How can a nanobody grip a surface where greasy side chains lie among charged ones? It has to cover the nonpolar patches while finding partners for the polar groups it takes out of water. The target here, a bacterial RelE/ParE family toxin from a type II toxin-antitoxin system, poses that problem across its helices and a neighboring strand. Every structure and change in binding described below is a prediction, not a measurement.

Target: MTWEVQLTPYAEAELLALPADMRSRFLHVAELLAEFGPQRIGMPHVRHLEGKLWEIRMTGRDGIARAIYFARAEQRLVVLHVFAKKTQKTPRRAIETAYCRMKED

Starting nanobody: QVQLVETGGGLVQPGGSLRLSCAASGFTFSDHGMGWARQVPGKGLEWVSRIYLGGGLTYQDSVKGRFTISRDNAKSTVYLQMNSLKPEDTAVYYCAKEAILRGRLDYLWGQGTQVTVSS

Here is the predicted structure of the unmutated complex.
Amino acid sequence: MTWEVQLTPYAEAELLALPADMRSRFLHVAELLAEFGPQRIGMPHVRHLEGKLWEIRMTGRDGIARAIYFARAEQRLVVLHVFAKKTQKTPRRAIETAYCRMKED
Amino acid sequence: QVQLVETGGGLVQPGGSLRLSCAASGFTFSDHGMGWARQVPGKGLEWVSRIYLGGGLTYQDSVKGRFTISRDNAKSTVYLQMNSLKPEDTAVYYCAKEAILRGRLDYLWGQGTQVTVSS
């Protein structure tokens, strides 16, 4: 069963602005999600945040980044917000940004 | 402009070996994951192996233990060492560069190199 991972225009720009290592970590997890589906992929790759929102975890020696996504009809995962952060906790502002973009999606 | 040029294909007997090379240009090679896919006659394109930044590697189950992907960033080249080749490995092998186009995961492909495993 194959899923498709898509990024909103804002999320795409945010991803492409990340360091190459973080972009590569995103692509690895996104390909797992596409191949196996979101129900089969869990920690340490992804984590549920709240409601429909999930996050892809991009953690490495050069820092921490996250990509917030949700599952859409027709086996699509839509990435709403990509950002770097200093701590493991996802900020409320990032979650609010994702909700705002999900409404406009 | 991104270019990927595969070399090293050819005709080889079962049990033989080949080393494919993919020379890359037109982008910062060390910033991108690379891979190999193949088109087996009568089938669609299928992934063979990928190499990510940070040391991650993937292999199709049917080639694990026989094929090894590697890269040389100084030469902007990705390799596929193919050992213990079988007739079912006969395909056109394509080098791939990871990309994101119009909000989708995508790939840029080379012209391909033919590998034929036959007696």

Residues are numbered sequentially along each chain, not by an antibody scheme. Each trial makes one swap in the working design, the best binder so far.

## Trial 1: A99V

A99, in the binder's CDR3, has no steady target contact. Is A99V predicted to improve on the working design?

No, it is a step backward, with no reliable placement on the target. Perhaps the loop has little room for a branched side chain.

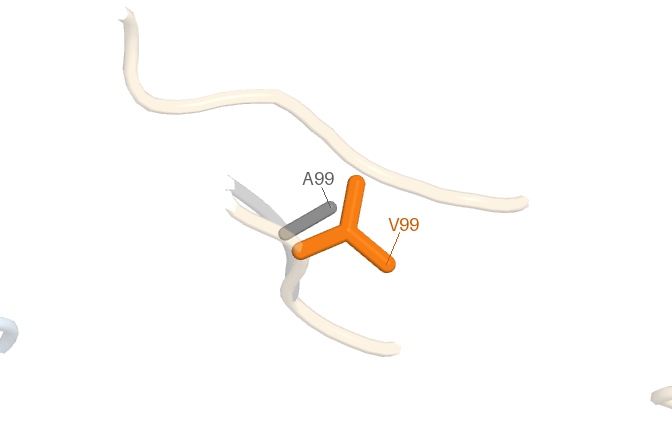
A99V, old side chain gray and new orange, with no target residue (blue in other close-ups) near enough to draw. Each close-up shows one of several predicted models, with close polar atoms joined by dashes; the discussion ignores those that don't recur across predictions.

## Trial 2: G54T

G54, in CDR2, also lacks a steady partner. What does G54T do to affinity?

Predicted affinity falls, and the binding geometry becomes uncertain. No lost contact explains this; threonine may simply fit the loop poorly.

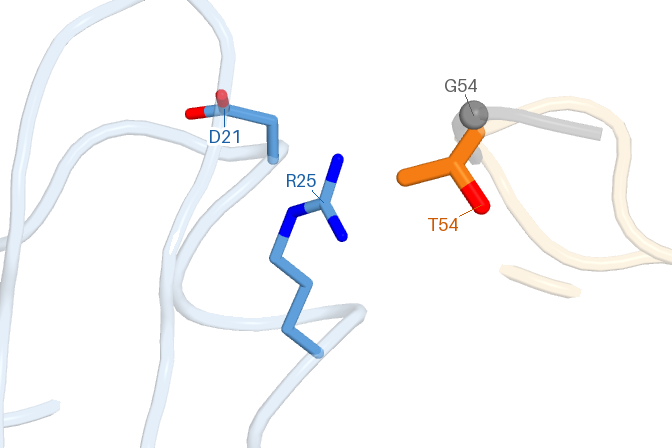
G54T with target D21 and R25.

## Trial 3: L53Q

In CDR2, L53 rests against target A20 and S24, its backbone hydrogen-bonding to S24. Does L53Q hold on as well?

No, its predicted hold is far weaker, and no clear pose emerges. A polar amide probably replaces leucine's nonpolar packing badly.

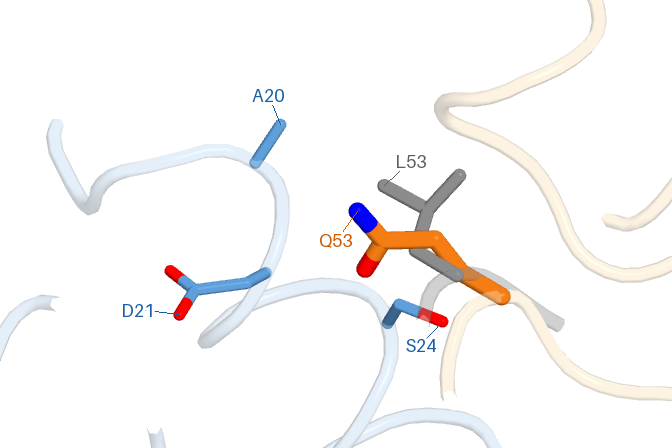
L53Q with target A20, D21 and S24.

## Trial 4: Y52G

Y52 of CDR2 lies against target H28 and E31 and hydrogen-bonds to E31. Is Y52G an improvement?

No, it is predicted to be a large step backward, with no dependable pose. Losing both the ring's packing and the hydroxyl's bond is the likely cause.

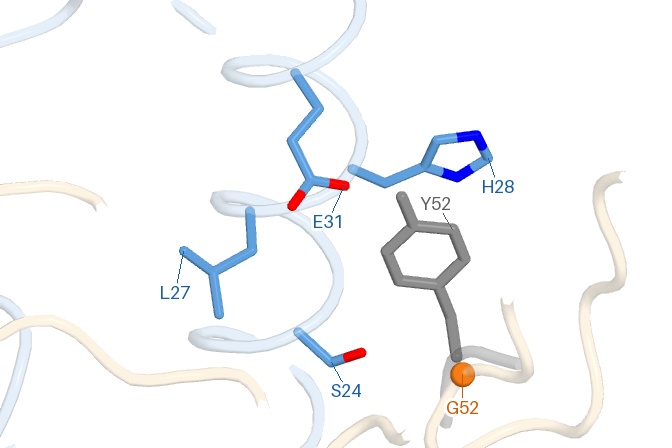
Y52G, laid onto the earlier design's pose, with target S24, L27, H28 and E31.

## Trial 5: L53F

L53F puts an aromatic ring where leucine meets target A20 and S24. How does affinity respond?

Computed affinity decreases, and the new contacts are uncertain. Since glutamine also loses ground, leucine's shape seems to matter along with its greasiness.

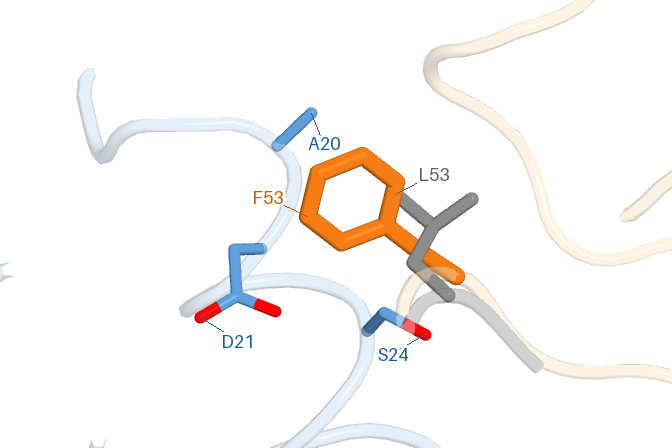
L53F, laid onto the earlier design's pose, with target A20, D21 and S24.

## Trial 6: G103T

The backbone of G103, in CDR3, hydrogen-bonds to target E12 and to the backbone of target L7. Does G103T keep the same grip?

No, the modelled grip is far weaker, and the binder has no settled position. A side chain may hinder this close approach to the strand.

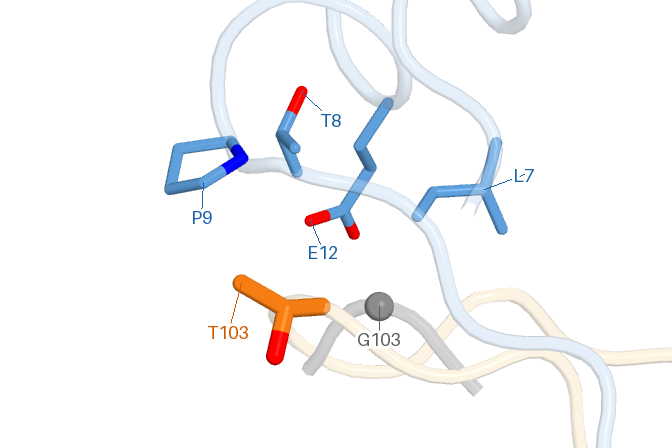
G103T with target L7, T8, P9 and E12.

## Trial 7: R50Y

R50, in CDR2, presses against target E31 and forms a salt bridge with it. Does R50Y make a better binder?

No, it is predicted to be much worse, with no trustworthy pose. Neutral tyrosine cannot supply the salt bridge, probably leaving E31's charge poorly compensated.

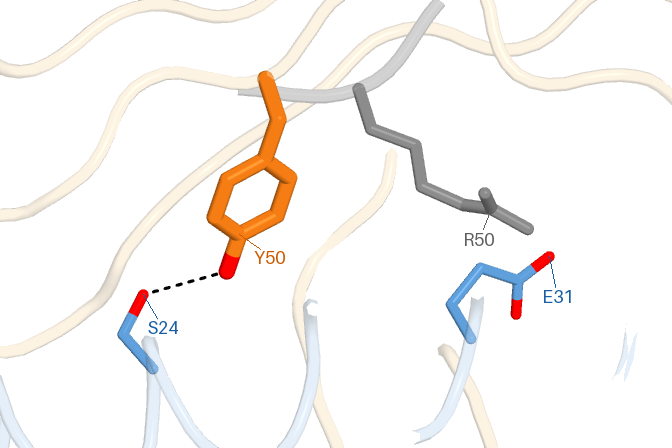
R50Y with target S24 and E31.

## Trial 8: G103E

G103E adds an acid where glycine's backbone bonds to target L7 and E12. What happens to affinity?

Predicted affinity drops sharply, and the pose is unresolved. Repulsion from E12 may contribute, but neutral threonine also does badly, suggesting trouble with bulk or backbone shape.

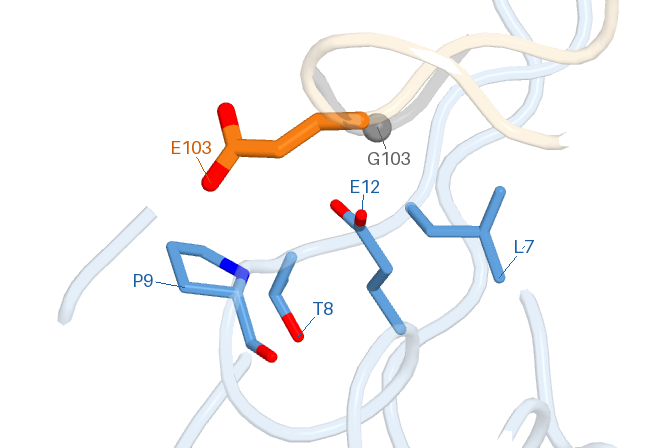
G103E with target L7, T8, P9 and E12.

## Trial 9: L105T

L105 of CDR3 nestles against target V5 and A30. Does L105T hold the target as firmly?

No, it is expected to hold far less well, and cannot be placed with confidence. Threonine is probably too short and polar for this nonpolar patch between strand and helix.

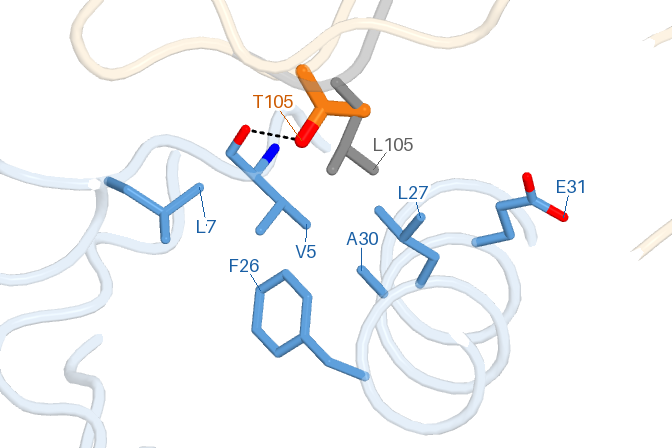
L105T with target V5, L7, F26, L27, A30 and E31.

## Trial 10: Y52I

Y52I replaces the ring touching target H28 and E31 with a branched hydrocarbon. Is that an advance?

No, it is a predicted setback, with an uncertain pose. Nonpolar bulk apparently cannot stand in for a flat ring that also hydrogen-bonds to E31.

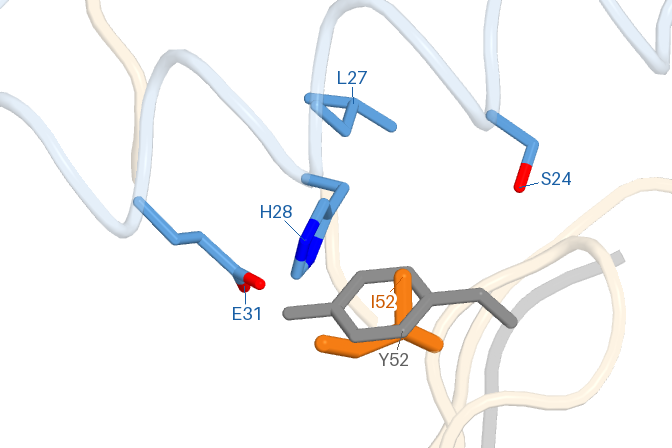
Y52I with target S24, L27, H28 and E31.

## Trial 11: A99I

A99I enlarges the CDR3 alanine that has no steady target partner. How is affinity affected?

Computed affinity falls steeply, leaving no convincing pose. Taken with valine, this suggests that branched bulk here disturbs the loop.

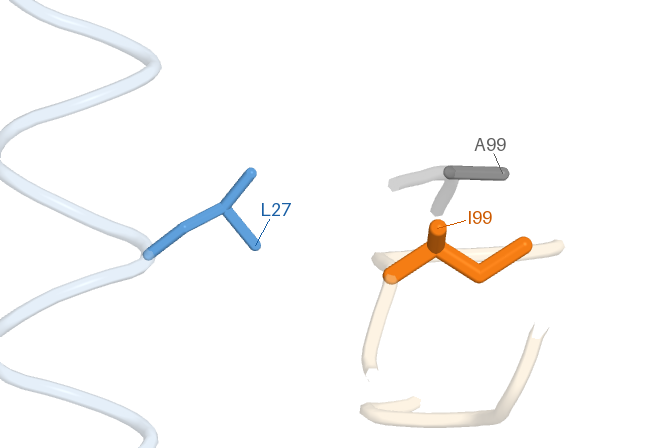
A99I with target L27.

## Trial 12: L101Y

L101, in CDR3, only grazes target E12. Does L101Y hold on as well as before?

Yes, and it is predicted to hold better, so L101Y joins the working design. Tyrosine likewise just brushes E12, so the contacts do not explain the gain.

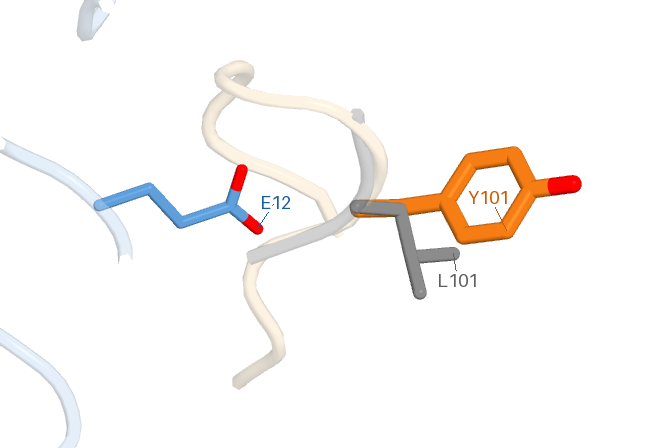
L101Y with target E12.

## Trial 13: H32F

H32, in CDR1, makes glancing contact with target R23. Does H32F improve on the working design?

No, the prediction is far worse, with no reliable pose. So faint a contact explains little; histidine's polarity or smaller ring may suit the loop better.

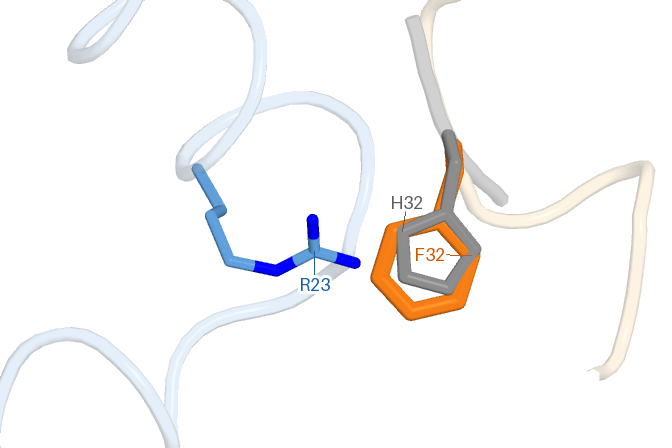
H32F with target R23.

## Trial 14: G54D

In the working design, G54 just brushes target R25. What is the effect of G54D on affinity?

Predicted affinity increases, and G54D is carried forward with L101Y. Aspartate lies against R25, forms a salt bridge with it and hydrogen-bonds to target H28. Its negative charge, which threonine lacks, probably makes a side chain worthwhile here.

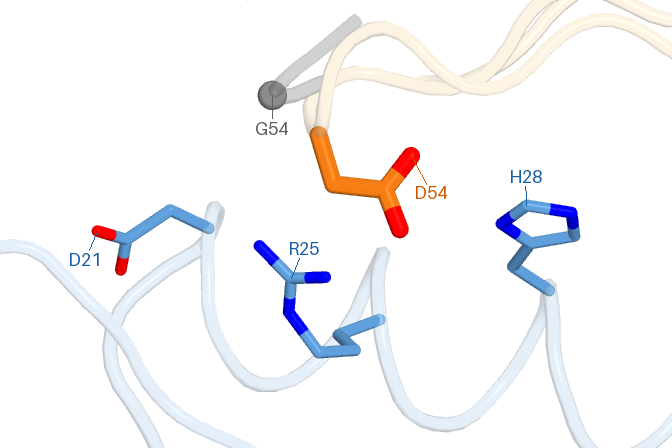
G54D with target D21, R25 and H28.

## Trial 15: G103S

G103S puts a small polar side chain where glycine bonds to target L7 and E12. Is the hold as good?

No, the predicted hold is far weaker. Yet serine keeps the backbone bonds and adds a hydrogen bond to E12, while binder L105 gains contact with target L27. These contacts do not explain the loss; all the replacements tried may strain a backbone shape that glycine adopts easily.

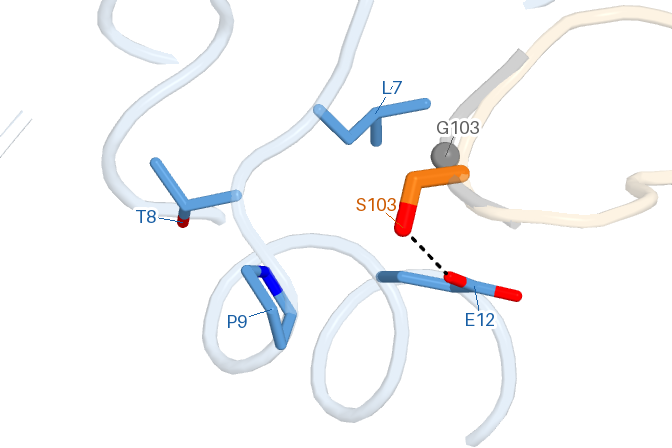
G103S with target L7, T8, P9 and E12.

## Trial 16: E98P

E98, in CDR3, leans on target L27. Is E98P an improvement?

Yes, a large predicted improvement, and it enters the working design. Proline sits against target E31, and the binder shifts. Binder H32 gains packing with target S24, Y52 trades target H28 for L32, L53 trades target A20 for H28, and binder D31 leaves A20.

Removing an acid near E31 may relieve repulsion, and proline may stiffen the loop. This swap alone cannot separate those effects.

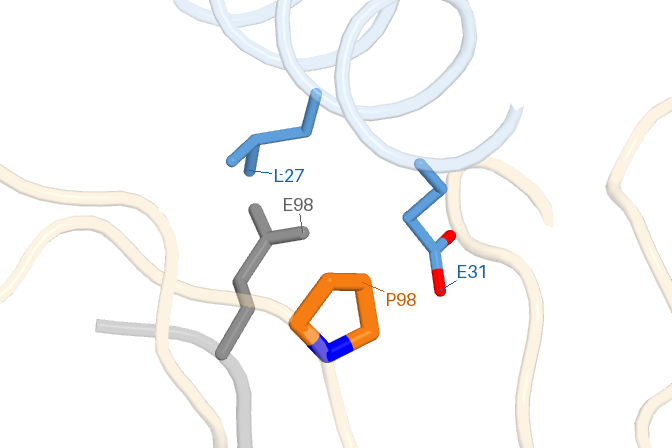
E98P with target L27 and E31.

## Trial 17: G33S

G33, in CDR1, scarcely reaches target E31. How does G33S change affinity?

Modelled affinity decreases, although serine hydrogen-bonds to E31. That acid already has binder partners, so another bond may not repay the crowding or lost backbone freedom.

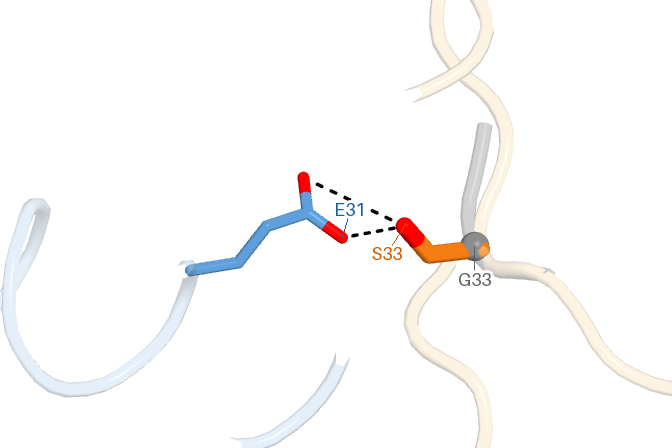
G33S with target E31.

## Trial 18: H32L

Binder H32 now rests against target S24 and hydrogen-bonds to it. Does H32L hold on as well?

Yes, about as well in the prediction, and the working design keeps histidine. Leucine touches target S24 and L27, so added nonpolar packing may offset the lost hydrogen bond.

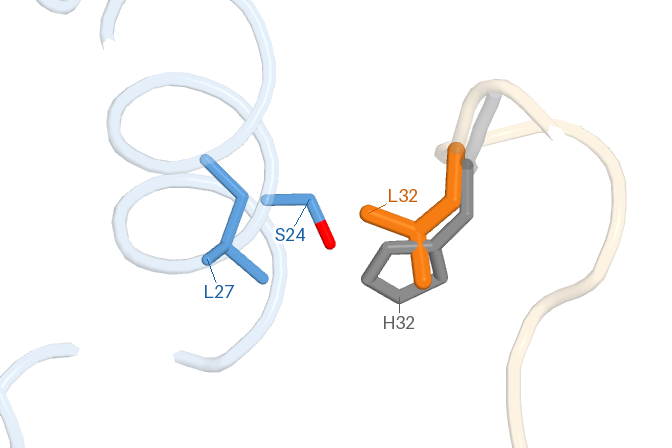
H32L with target S24 and L27.

## What this target wants

The best design carries L101Y, G54D and E98P. It is predicted to bind far better than the starting nanobody, with a confidently modelled interface.

Final nanobody: QVQLVETGGGLVQPGGSLRLSCAASGFTFSDHGMGWARQVPGKGLEWVSRIYLDGGLTYQDSVKGRFTISRDNAKSTVYLQMNSLKPEDTAVYYCAKPAIYRGRLDYLWGQGTQVTVSS

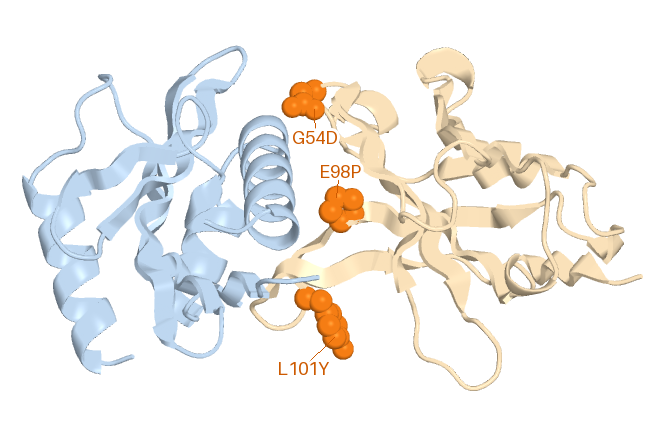
The final complex, target pale blue and binder pale orange, with side chains that differ from the start as orange spheres.

On the helical face, the predictions favor surrounding target E31 with positive charge, aromatic rings and close packing. Binder R50 forms salt bridges with target E31 and E35, Y52 covers target E31, L32 and E35, Y107 hydrogen-bonds to E31, and P98 rests against it. Leucine is favored at binder position 53 and aspartate at 54. Both finally lie against target H28, and aspartate's earlier salt bridge does not persist. In CDR1, D31 pairs with target R61, while histidine or leucine at 32 can meet target S24.

Along the strand, the predictions favor backbone pairing flanked by nonpolar side chains. Binder G103 and L105 bond to the backbones of target L7 and V5, and R104 pairs with target E4. I100 covers target L7, E12, F26 and L27, and L105 covers target A30 and E31. Tyrosine is preferred to leucine at binder position 101, for unclear reasons.

In the binder, the predictions disfavor replacing G103, removing the charge at 50 or the ring at 52, making 53 or 105 polar, and adding branched bulk at 99. They also go against phenylalanine at 32 or 53 and threonine at 54, though these are tested only before the pose shifts. As serine at 33 and 103 shows, an extra hydrogen bond does not guarantee better predicted binding.